The surface this nanobody covers on its target, a lineage-specific thermal regulator protein from Planctomycetaceae, is mostly helical, bordered by strands and loops. Every structure and binding effect described here is computed rather than measured.

Target sequence: MASPNASPERLSPDLVRGSLDLMALATLAEGPAYGLAVQQRLRAASGGLVEANPGTLYPLLHRLEADGLIAADWRTEEGRRRKWYALTAAGRGKLTDRAAQWYAYAEMVRGLLEPAVGPPVLAPKPA

Starting nanobody: DVQLVESGGGLVQPGGSLRLSCAASESIAGVKVLAWYRQGPGEQRELVAVIMSDGDEDYADSVKGRFTISRDNAKNMVYLLMSNLRPEDTAVYYCNRDGDSPWGQGTQVTVSS

Residues are numbered sequentially along each chain, not by an antibody scheme. Each variant is made from, and compared with, the template: the best design so far. Mutations are always in the binder and carry forward only when a variant becomes the template.

K32N replaces a CDR1 lysine that has no steady contact with the target. Does it strengthen or weaken the complex?

Prediction: It does neither, and the starting design remains the template. The asparagine only grazes target P59, probably too lightly to matter.

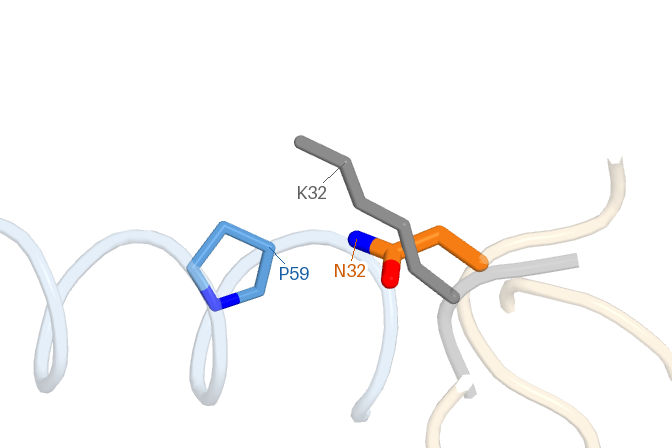
K32N near target P59, with the old side chain in gray, the new one in orange and target residues in blue. The close-ups each come from a single predicted structure, whose polar contacts are dashed; the text follows the consensus of the predictions, so the two can differ.

K32N/M52L/G99P pairs that mutation with changes to CDR2's M52, which rests on target Y58 and H62, and CDR3's G99, which brushes target N53. Put plainly, does the set help or harm binding?

Prediction: It helps, and all three mutations enter the template. N32 grazes target P59, L52 keeps only the Y58 contact, and P99 settles against target N53 and P54. Elsewhere, binder R45 and D98 gain hydrogen bonds to target R43 and N53, while binder D56 loses its salt bridge to target K83. Proline may stiffen the loop while adding contact, but its share cannot be separated from the others.

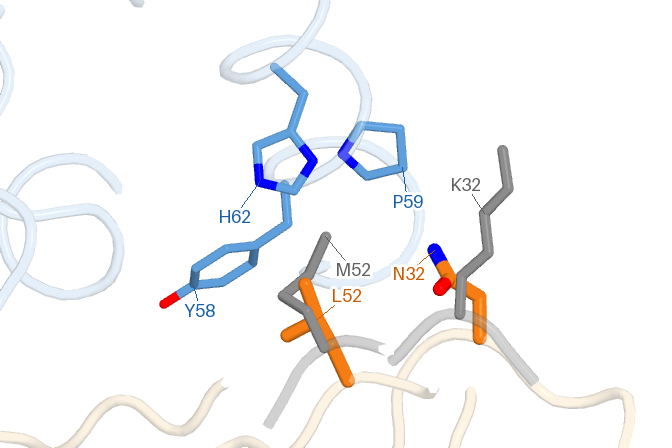
M52L and K32N with target Y58, P59 and H62.

D58S/D98N/P99G alters CDR2 and CDR3. Binder D58 hydrogen-bonds to the target's G35 and L36 backbone and Y58 side chain, and forms a salt bridge with R82. Binder D98 bonds to target N53, and P99 lies against N53 and P54. Is binding tighter or looser afterward?

Prediction: Looser. S58 holds on to target L36 alone, N98 shifts to target G55, and G99 scarcely reaches proline's former partners. Binder Y59 and D61 also lose their bonds to target R82. The thinner polar network is a plausible cause, though no single mutation can be blamed.

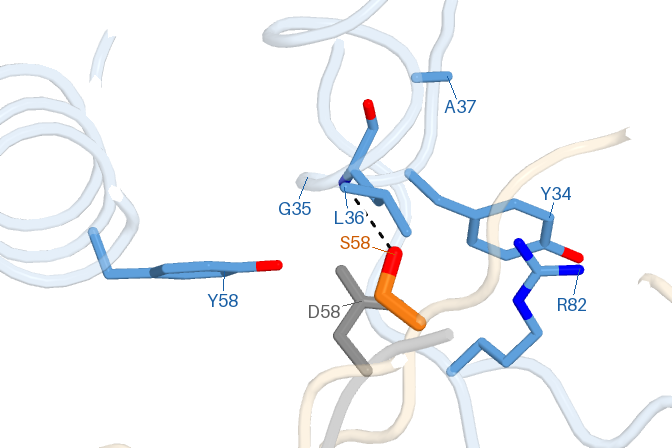
D58S with target G35, L36, Y58 and R82.

P99V replaces the CDR3 proline that sits against target N53 and P54. Is the complex strengthened or weakened?

Prediction: Neither, so proline stays. Valine leans on target N53 and bonds to it through the backbone, which may offset the lost P54 contact. The proline ring itself appears dispensable.

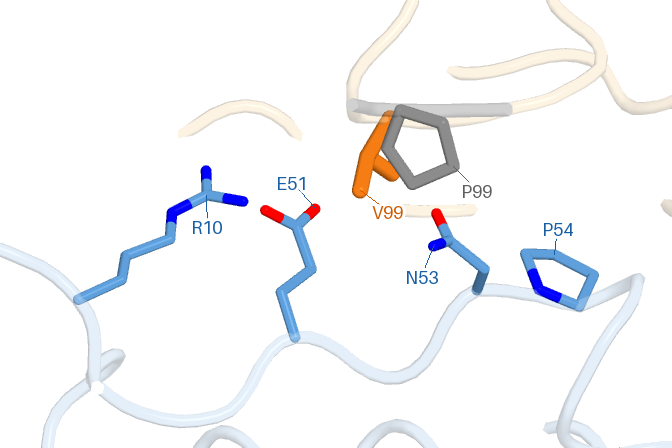
P99V with target R10, E51, N53 and P54.

V50A/L52Y/Y59E changes CDR2, where V50 touches target P54 and Y58, L52 touches target Y58, and the backbone of binder Y59 bonds to target R82. Does this help or harm binding?

Prediction: It harms it greatly. The variant has no reliable placement on the target, so its contacts cannot be read. Shrinking one hydrophobic side chain while enlarging its neighbor may spoil the fit around target Y58, but Y59E could also contribute.

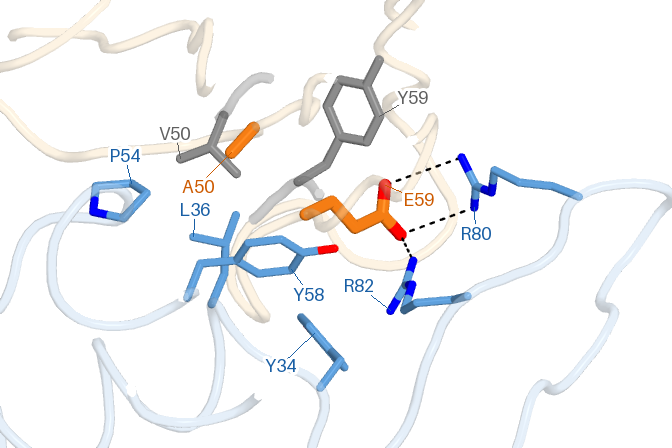
Y59E and V50A with target L36, P54, Y58, R80 and R82.

V33I adds a carbon to the CDR1 valine lying on target P54 and G55. Tighter or looser?

Prediction: Looser. Isoleucine keeps target P54 and reaches Y58, but leaves G55. Glycine lets a partner approach the helix closely, and valine's shape may suit that spot better.

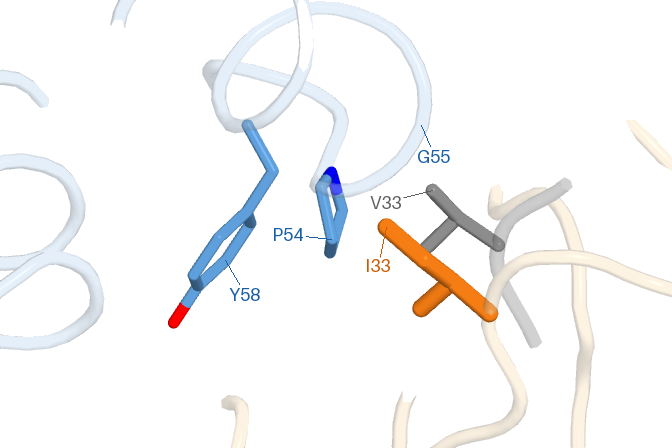
V33I with target P54, G55 and Y58.

D100L puts a hydrophobic side chain in place of the CDR3 aspartate resting on target P13. Does that strengthen or weaken the complex?

Prediction: It weakens it. Leucine makes only glancing contact with target P13, although binder D58 gains contact with target Y34. With target R10 and N53 nearby, this spot probably suits a polar, acidic group better.

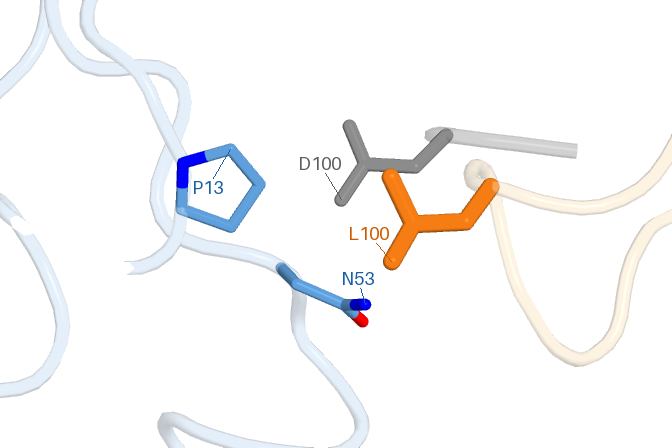
D100L with target P13 and N53.

A29S adds a hydroxyl to a CDR1 alanine with no lasting target contact. Is that a help or a harm to binding?

Prediction: Neither, really, and alanine stays. Serine finds no partner on the target either, which probably explains the indifference.

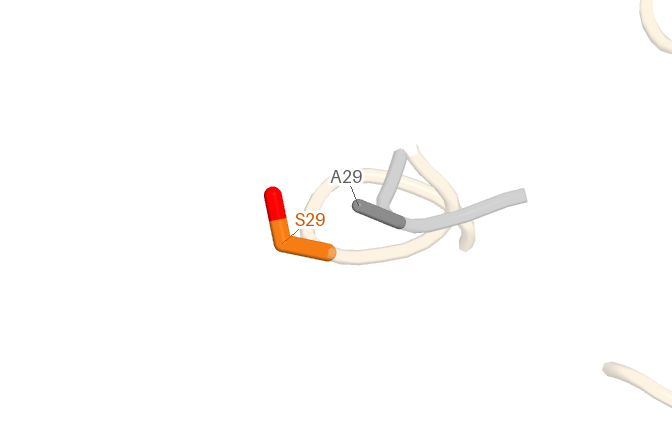
A29S, with no target residue close enough to be drawn.

S101K places a positive charge in CDR3, where the serine makes no steady target contact. Does binding become tighter or looser?

Prediction: Tighter, and S101K joins the template. The lysine has no steady contact either, but neighboring D100 gains a hydrogen bond to target N53. The benefit may be indirect, through the way the loop sits.

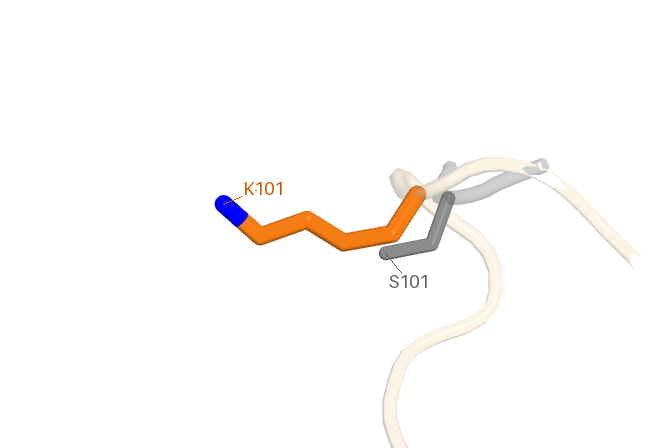
S101K, with no target residue near enough to be drawn.

V50W puts a large aromatic side chain where CDR2's valine meets target P54 and Y58. Does it strengthen or weaken the complex?

Prediction: It weakens it severely, leaving no dependable binding pose. Tryptophan probably cannot fit the space valine fills. The earlier variant containing V50A also fares badly, consistent with a narrow size preference, though it carries other mutations.

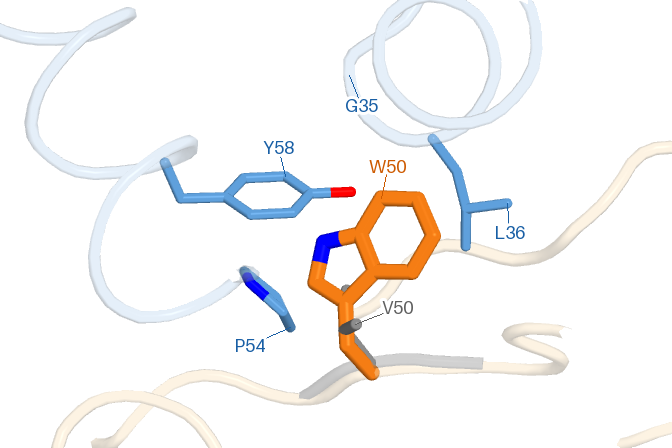
V50W laid onto the template's pose, with target G35, L36, P54 and Y58.

D56E lengthens a CDR2 acidic side chain that only skims target W74. In plain terms, does it help or harm binding?

Prediction: It helps, and D56E is carried forward. Glutamate hydrogen-bonds to target H62. The extra methylene likely brings the carboxylate within comfortable reach of the histidine while keeping the same charge.

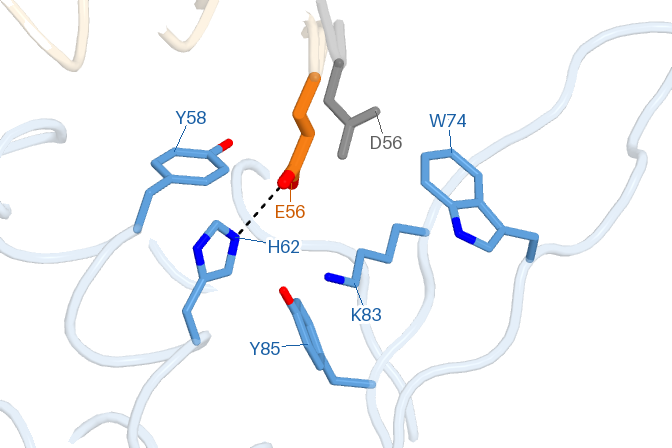
D56E with target Y58, H62, W74, K83 and Y85.

V33I returns, now on a template carrying S101K and D56E, with the valine still against target P54 and G55. Is binding tighter or looser in this setting?

Prediction: Looser again. Isoleucine keeps both contacts this time and adds target Y58, while binder D100 loses a salt bridge to target R10. Losing G55 therefore cannot explain both results; the added bulk may instead disturb how the binder seats.

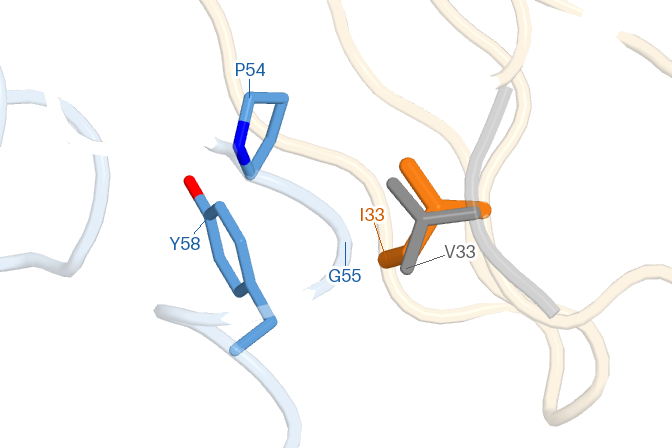
V33I with target P54, G55 and Y58.

E57M removes a charge from CDR2 at a position with no steady target contact. Does the complex grow stronger or weaker?

Prediction: Neither, and glutamate stays. Methionine also fails to engage the target, so this side chain seems to matter little despite sitting between interface residues.

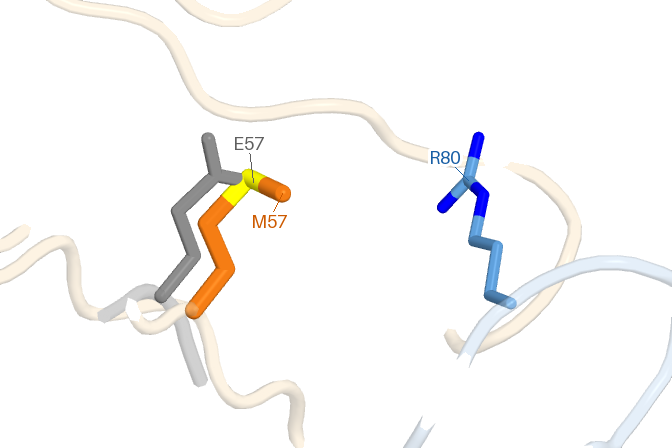
E57M with target R80.

N32V/L52S/D58Y changes CDR1 and CDR2. Binder N32 grazes target P59, L52 rests on target Y58, and D58 hydrogen-bonds to that tyrosine and to the target's G35 and L36 backbone. Do these mutations help or harm binding?

Prediction: They harm it badly, and the binder shifts on the target. V32 meets target Y58 and P59, and S52 still touches target Y58, but the new tyrosine merely leans on target L36, without aspartate's hydrogen bonds. Framework R45 loses target R43, and L47 loses target Q39 and P54. Both variants that replace D58 do worse, which suggests an anchoring role, though neither isolates it.

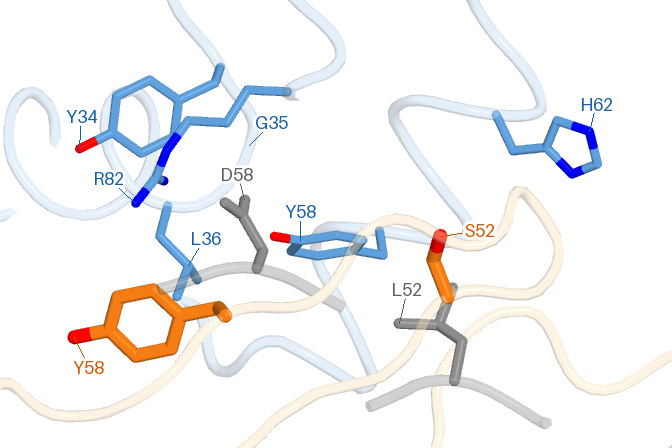
D58Y and L52S with target Y34, G35, L36, Y58, H62 and R82.

V33P puts a ring in place of the CDR1 valine on target P54 and G55. Does it tighten or loosen binding?

Prediction: It loosens it. Proline keeps the same partners, while binder D100 comes away from target P13. The local contacts do not explain the loss; proline may strain the binder's backbone here.

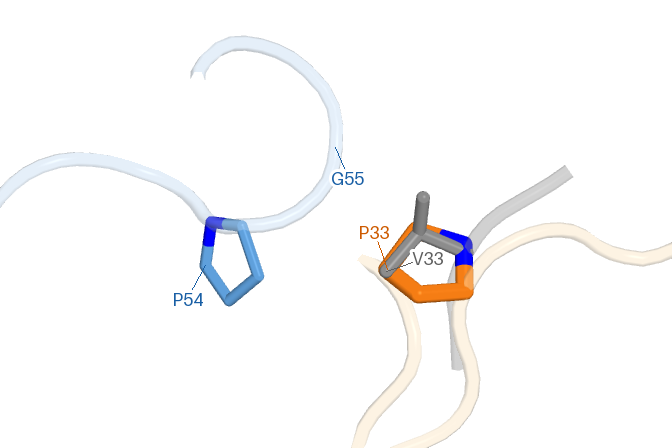
V33P with target P54 and G55.

V50W is tried on the template that includes D56E, where CDR2's valine rests on target Y58. Does it strengthen or weaken this complex?

Prediction: It weakens it greatly, again with no trustworthy pose. The improvement at position 56 does not rescue it, and crowding remains the likely reason.

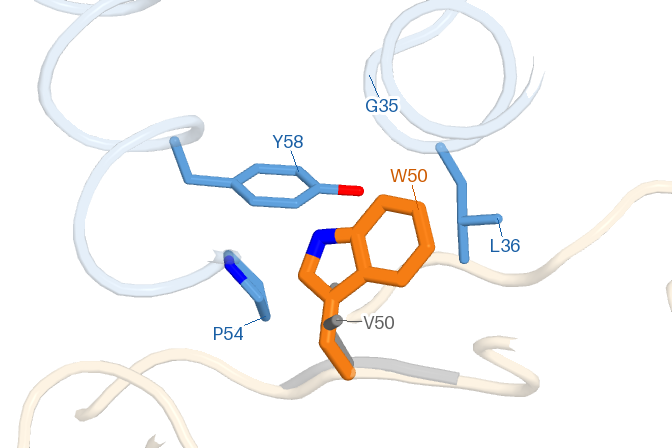
V50W overlaid on the template's pose, with target G35, L36, P54 and Y58.

The best design overall is K32N/M52L/D56E/G99P/S101K. It is predicted to bind far better than the starting nanobody, with a confidently modelled interface.

Its sequence: DVQLVESGGGLVQPGGSLRLSCAASESIAGVNVLAWYRQGPGEQRELVAVILSDGEEDYADSVKGRFTISRDNAKNMVYLLMSNLRPEDTAVYYCNRDPDKPWGQGTQVTVSS

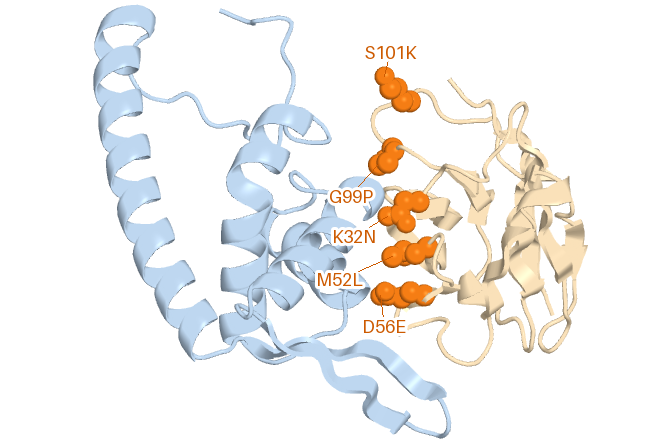
The whole final complex, with the target in pale blue, the binder in pale orange and side chains that differ from the start as orange spheres.

The predictions favor compact hydrophobic side chains over the target's P54, G55 and Y58: valine at binder positions 33 and 50, with leucine at 52 alongside. Framework L47 extends this patch to target L36 and Q39, and proline or valine serves at 99, next to target N53.

Around that center, they favor acidic side chains that reach specific partners. Binder D58 bonds to the target's G35 and L36 backbone and Y58, E56 reaches target H62, and D100 engages target R10 and N53, with D98 also bonding to N53. Lysine at 101 is favored, apparently indirectly. Binder D61 pairs with target Y34 and R82, and K64 with target E77, although these framework positions are not varied.

The changes predicted to cost binding are tryptophan at 50, isoleucine or proline at 33, leucine at 100 and, less certainly, replacing D58. The single mutations at 29, 32 and 57, which make little or no contact, bring no predicted gain.